# Designing a nanobody against a DUF1573 domain

A phenylalanine in a surface loop, followed directly by a proline, marks this site on a DUF1573 domain-containing protein from Cytophagia. The binder is a nanobody, numbered sequentially along its chain. Every structure and every verdict on binding here comes from computation rather than experiment.

Target sequence: MSYLKSFLWVCLAVGLACCGSNQDKAATASSLSDKMPKIVFEDSVKNVDFGALVEGDTVQRNFKFSNAGEFPLIINNVSTSCGCTVPQWPRDPIAPGESASIVVKFNSRGKVGSQAKAVSIYANTDPAVTEITFRAEVAPKAGL

Starting nanobody: EVQLVESGGGLVQAGGSLRLSCVASGIIPEDAILAWYRQPPGNERDWVATIWLKGTLYADSVKGRFTVSRDNAKNTLYLQMNSLEPEDTATYYCWDYLRRIWGQGTLVTVSS

Co-folded model of the target and the binder:
Amino acid sequence: MSYLKSFLWVCLAVGLACCGSNQDKAATASSLSDKMPKIVFEDSVKNVDFGALVEGDTVQRNFKFSNAGEFPLIINNVSTSCGCTVPQWPRDPIAPGESASIVVKFNSRGKVGSQAKAVSIYANTDPAVTEITFRAEVAPKAGL
Amino acid sequence: EVQLVESGGGLVQAGGSLRLSCVASGIIPEDAILAWYRQPPGNERDWVATIWLKGTLYADSVKGRFTVSRDNAKNTLYLQMNSLEPEDTATYYCWDYLRRIWGQGTLVTVSS
Repeated sequence: MSYLKSFLWVCLAVGLACCGSNQDKAATASSLSDKMPKIVFEDSVKNVDFGALVEGDTVQRNFKFSNAGEFPLIINNVSTSCGCTVPQWPRDPIAPGESASIVVKFNSRGKVGSQAKAVSIYANTDPAVTEITFRAEVAPKAGL
Repeated sequence: EVQLVESGGGLVQAGGSLRLSCVASGIIPEDAILAWYRQPPGNERDWVATIWLKGTLYADSVKGRFTVSRDNAKNTLYLQMNSLEPEDTATYYCWDYLRRIWGQGTLVTVSS
């Protein structure tokens, strides 16, 4: 009987300190999906085919999206898995219902073979990080 | 109209801590989206952290070491910087996304 009381006491104390903070964050994020910005891409952003390239080619893809939420969308940063990938993104707030694009350029110099790359978008969204992934097949340049 | 003024920068040894402040000359709305940026010597400004009504976001290079917070009663944005590294040396700026206002900057130098 005393062991059950002790377990309940410890769980309650730890739960109140941790759960209250985590539940508030989780409940806030979950309950605000209609009053948050929401990135919605026009096309899939997973394992996008950048195509067959010859080493030294540079290719570009535009990833069109809209803010389907009810709050201004801010893209804080866009990071890449390597310097061979150069992102461009809107720096201004994107109003509810507005559309914009993230432009991704891939430079295949020094990247012969099968390539798989990622672009991470940091924004005031839930989840806070959205990932674009892409692939390319890079053939050696003739005479190299 | 509204001005942002950073303070709390200085020289600190690696492993040390600093707290930066960004004080607004007027009221910052509760729905403001506020950020810290930093400009290392000879480089472009890099995003550090963002705070807004529903949470906080951090760049990977500072996550777990830096904490952004705000005090609405004082119209002040804070950056608590712990476990500082020489790579954290930069001029730190505060930024209001919706009003497009930069602060003047405060220099942080982390010595080895």

That phenylalanine is the target's F71, and the nanobody's CDR1 and CDR2 loops initially meet around it. Each step tests one nanobody substitution against the working design, the best one so far.

## 1. W52->D

What happens when W52 in CDR2 becomes aspartate? The variant underperforms badly in silico. The tryptophan lies against the target's M36, P37, F71 and N124, whereas aspartate yields no reliable binding pose. A small, charged group is probably ill suited to this largely nonpolar patch.

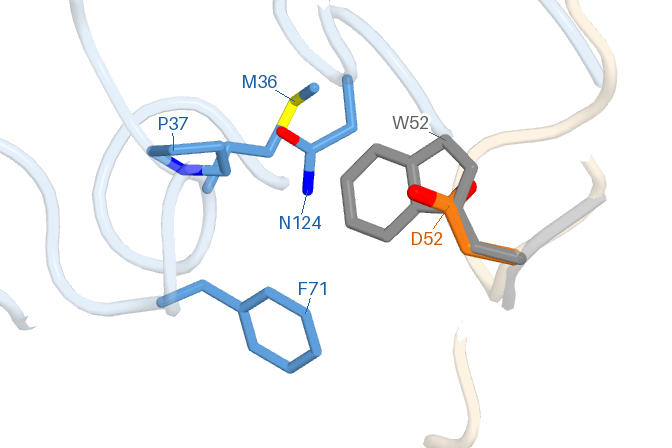
W52->D, overlaid on the earlier pose, with the old side chain gray, the new one orange and the target's M36, P37, F71 and N124 blue. In every panel, a dashed line is a polar contact in that particular model; the description keeps to bonds found in a majority of the models.

## 2. W52->V

How does valine fare at the same position? It underperforms by a wide margin in silico, and the complex cannot be modelled with confidence. Hydrophobicity alone seems insufficient: spanning those four target residues probably takes the broad tryptophan ring.

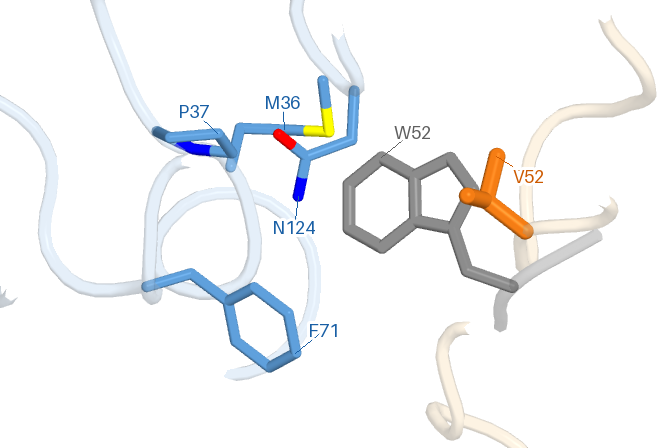
W52->V beside the target's M36, P37, F71 and N124.

## 3. L57->F

What does phenylalanine do in place of L57 in CDR2? This variant severely underperforms in silico. Leucine rests on the target's A123 and A128, but phenylalanine gives no dependable pose. Both side chains are nonpolar, and the contacts leave the loss unexplained.

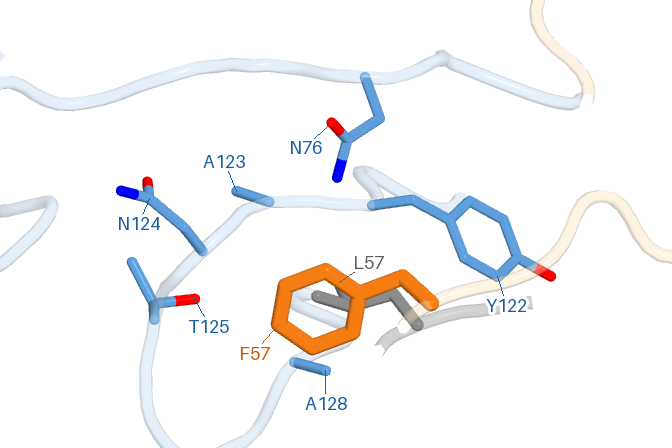
L57->F with nearby target residues, including A123, N124 and A128.

## 4. Y97->I

Can isoleucine stand in for Y97 in CDR3? In silico, it underperforms heavily. The tyrosine touches the target's I74 and hydrogen-bonds to N76. Isoleucine cannot form that side-chain bond, but with no trustworthy pose the cause remains open.

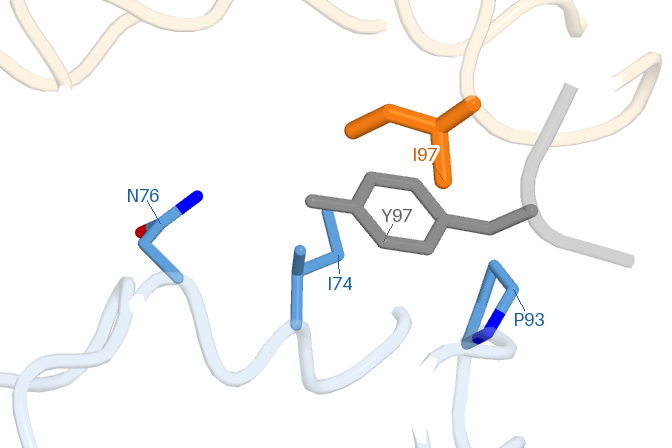
Y97->I beside the target's I74, N76 and P93.

## 5. L57->D

What about aspartate at position 57 of CDR2? The design underperforms sharply in silico and finds no convincing placement. A carboxylate is plausibly a poor partner for the target's A123 and A128, whose methyl groups cannot offset its charge.

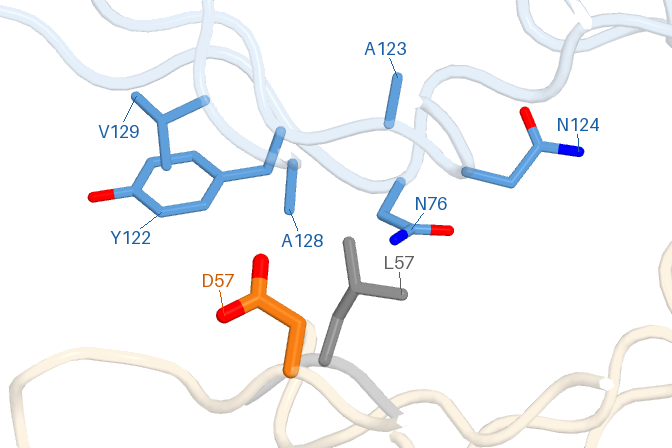
L57->D with nearby target residues, including Y122, A123 and A128.

## 6. T50->V

What follows when T50 in CDR2 becomes valine? The variant underperforms greatly in silico. Threonine both nestles against and hydrogen-bonds to the target's N76. Valine has a similar shape but no hydroxyl, and it meets the target's F71 in a different pose, suggesting that the bond helps position the nanobody.

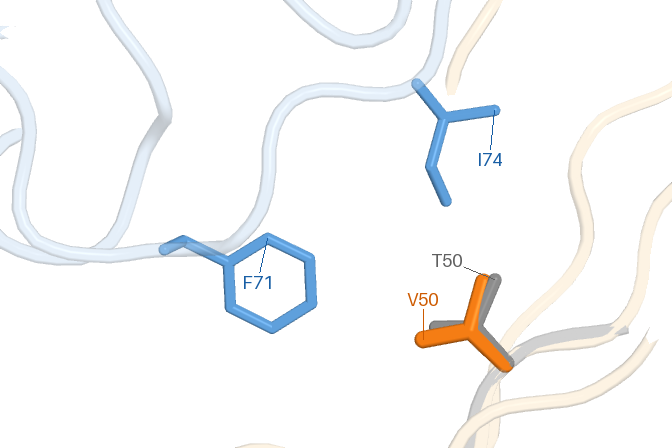
T50->V with the target's F71 and I74, the old binder overlaid on the new pose.

## 7. L98->I

Does it matter whether CDR3 carries leucine or isoleucine at position 98? Isoleucine underperforms in silico. Both isomers touch the target's P72 and P93, so the contacts do not explain the difference, though branching closer to the backbone may alter the fit.

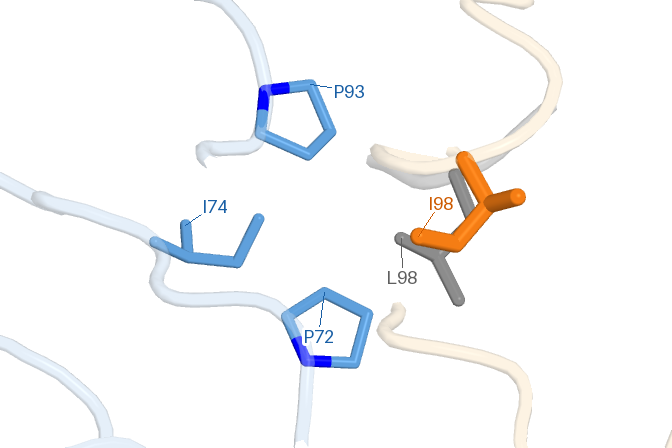
L98->I beside the target's P72, I74 and P93.

## 8. T50->N

How does asparagine do at position 50 of CDR2? It underperforms in silico. The hydrogen bond to the target's N76 survives, but the packing against it goes, and the nanobody's L57 loses touch with the target's A128. Together with the valine result, this suggests that both threonine's hydroxyl and its compact shape matter.

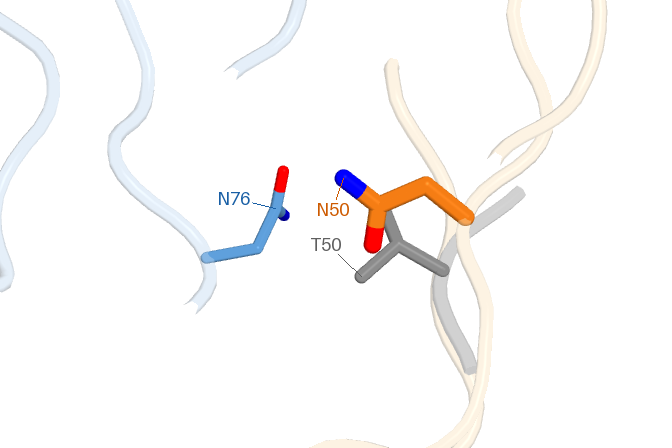
T50->N beside the target's N76.

## 9. K54->L

What comes of replacing K54 in CDR2 with leucine? The variant outperforms by a wide margin in silico and becomes the working design. Lysine touches only the target's M36, while leucine also reaches L32 on a helix. Trading a charge for a nonpolar side chain probably suits these two greasy neighbours.

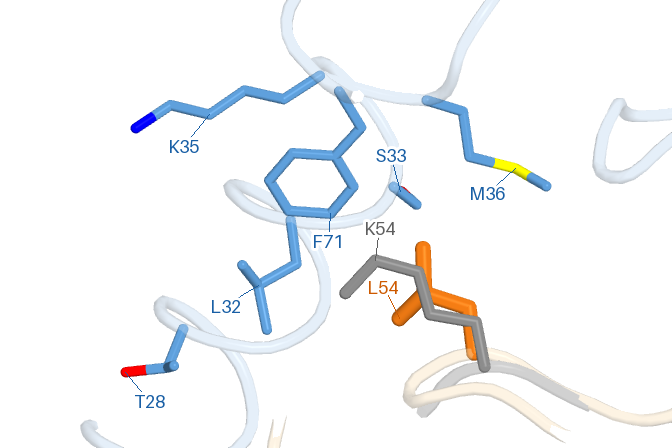
K54->L with nearby target residues, including L32, M36 and F71.

## 10. L57->Y

With L54 in place, how does tyrosine fare at position 57 of CDR2? It outperforms in silico and is carried forward. In the design it replaces, leucine touches the target's A123, N124 and A128. Tyrosine keeps the last two, and the nanobody's L54 gains contact with the target's F71, so the benefit may be partly indirect.

The contrast with phenylalanine could reflect the hydroxyl, but no hydrogen bond appears, and phenylalanine was tested with K54 still present.

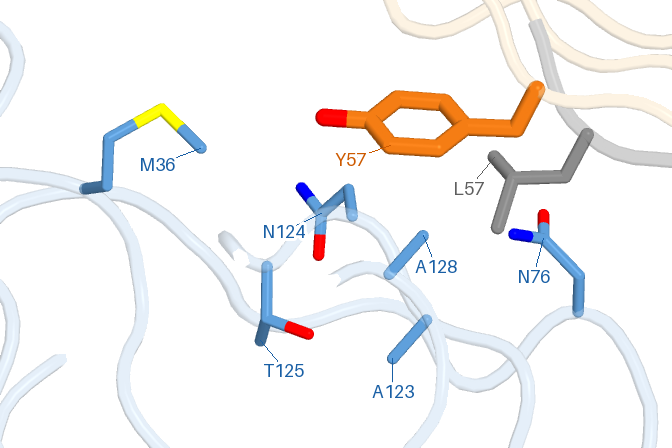
L57->Y with nearby target residues, including A123, N124 and A128.

## 11. L54->S

What if L54 in CDR2 becomes serine? In silico, the variant underperforms drastically. Leucine now covers the target's L32, M36 and F71, whereas serine leaves the pose unresolved. It is probably too short and polar to bridge that cluster.

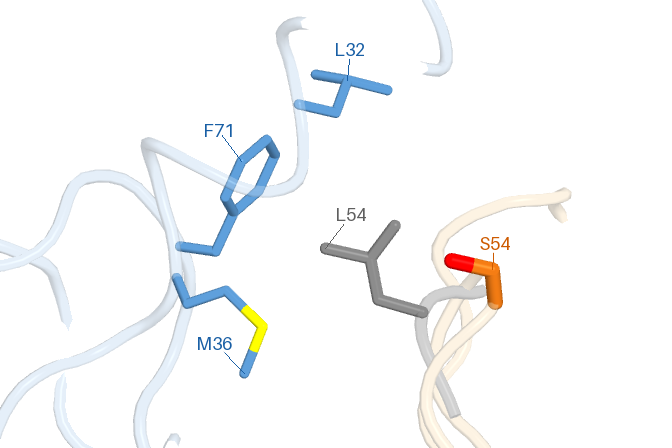
L54->S beside the target's L32, M36 and F71.

## 12. L98->Y

How does tyrosine compare with L98 in CDR3? It underperforms in silico. Leucine touches the target's P72 and P93, and tyrosine retains only P72. Since isoleucine also falls behind, leucine's particular shape seems to suit this pair of prolines.

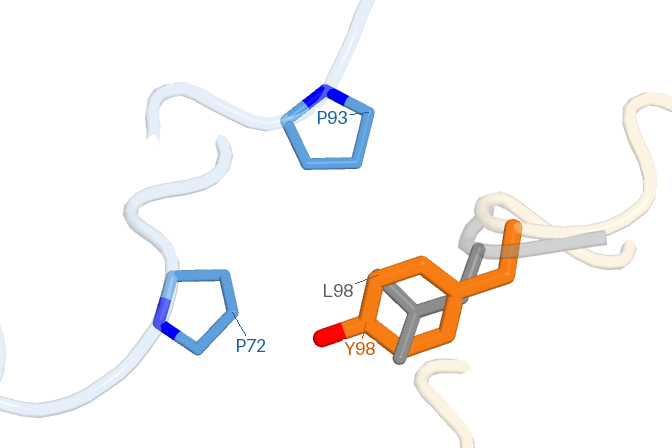
L98->Y beside the target's P72 and P93.

## 13. I33->M

What does methionine do in place of I33 in CDR1? This design underperforms substantially in silico. Isoleucine sits against the target's I74, while methionine meets F71 and P72 in an altered pose. The shorter, stiffer side chain may help hold the original arrangement.

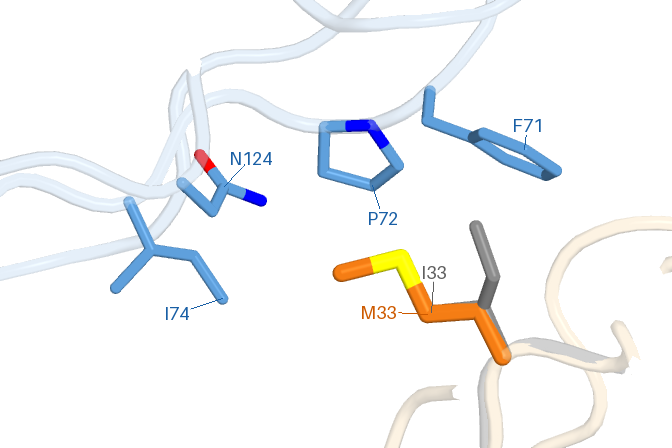
I33->M with the target's F71, P72, I74 and N124, the old binder overlaid on the new pose.

## 14. Y97->L

How does leucine fare at position 97 of CDR3? It underperforms severely in silico. Contact with the target's I74 remains, while tyrosine's hydrogen bond to N76 disappears, although that loss need not be the cause.

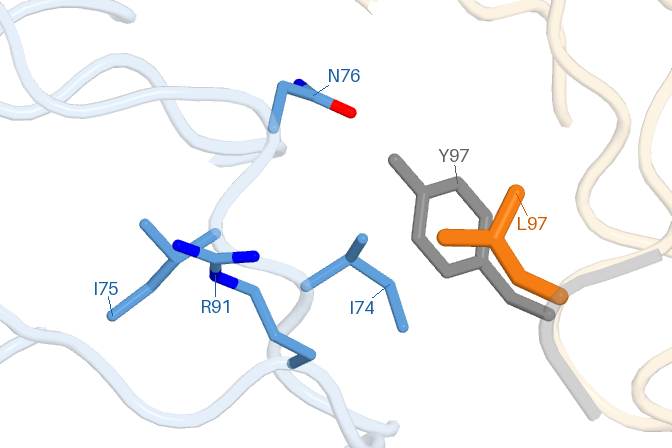
Y97->L beside the target's I74, I75, N76 and R91.

## 15. D31->G

What happens when D31 in CDR1 becomes glycine? The variant holds about level in silico, and the working design keeps D31. Although this aspartate touches the target's F71 at the start, it has no persistent contact by now. Neither does glycine, which probably explains the tie.

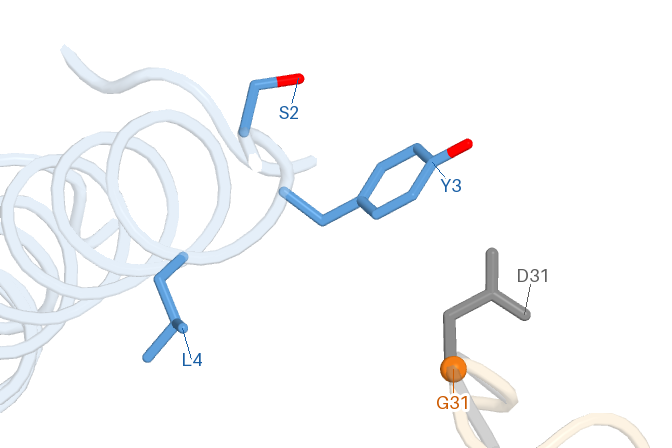
D31->G with the target's S2, Y3 and L4.

## 16. Y97->T

And threonine at position 97 of CDR3? It performs about the same in silico, so Y97 stays. Threonine keeps contact with the target's I74 but lacks the bond to N76, and the nanobody's W47 loses contact with the target's N77.

The missing bond alone therefore cannot explain the isoleucine and leucine results. Some polarity may help here, though the contacts do not show how.

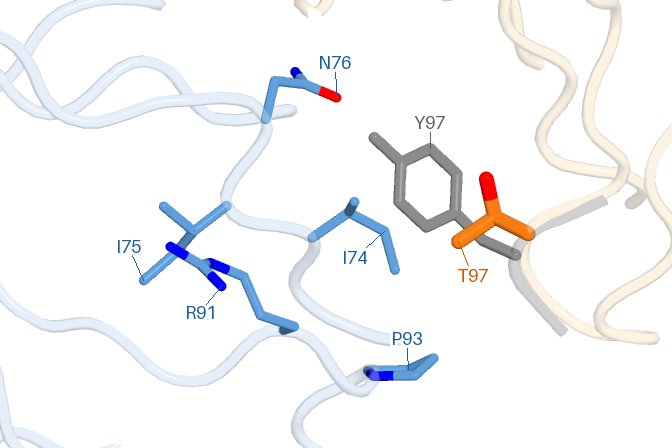
Y97->T with nearby target residues, including I74, N76 and P93.

## 17. R100->L

What is the effect of leucine in place of R100 in CDR3? The variant underperforms heavily in silico. Arginine forms a salt bridge with the target's D92, which leucine cannot do, and no credible pose emerges. That charge pair probably helps anchor CDR3.

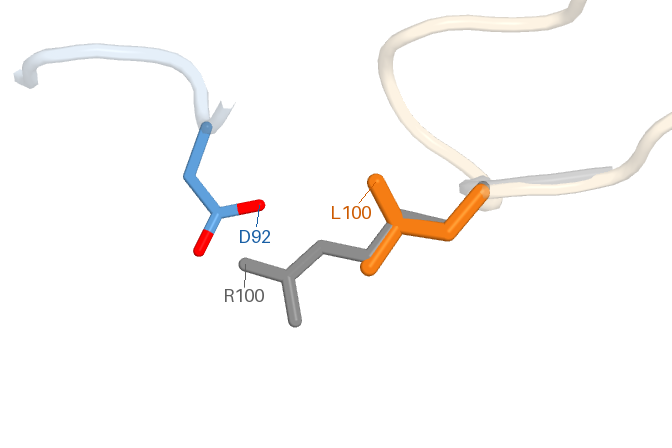
R100->L, overlaid on the earlier pose, beside the target's D92.

## The resulting design

The best design carries K54->L and L57->Y. It far outperforms the starting nanobody in silico, and its interface is predicted with confidence.

Final sequence: EVQLVESGGGLVQAGGSLRLSCVASGIIPEDAILAWYRQPPGNERDWVATIWLLGTYYADSVKGRFTVSRDNAKNTLYLQMNSLEPEDTATYYCWDYLRRIWGQGTLVTVSS

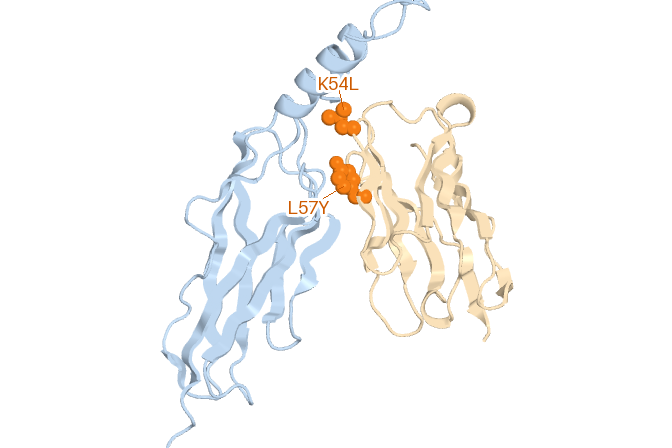
The final complex, with the target pale blue, the nanobody pale orange and the substituted side chains L54 and Y57 as orange spheres.

## What does this target want from a binder?

The predictions favor nonpolar coverage of the target's L32, M36, P37 and F71, supplied by a broad aromatic ring at nanobody position 52 and leucine at 54. Tyrosine at 57, against the target's N124 and A128, is favored alongside that leucine. Shape matters too, with the nanobody's I33 preferred against the target's I74, and its L98 against the target's P72 and P93.

Among polar contacts, the models favor threonine at 50 bonding to the target's N76 and arginine at 100 pairing with the target's D92. Position 97 accepts tyrosine or threonine, while 31 tolerates glycine. The framework's W47 and D60 hydrogen-bond to the target's N76 and Y122 respectively, but neither is tested.

The predictions argue against small side chains at 52 or 54, aspartate at 57 (or phenylalanine, at least alongside K54), and purely aliphatic replacements at 50, 97 or 100. Even conservative substitutions at 33 and 98 weaken predicted binding.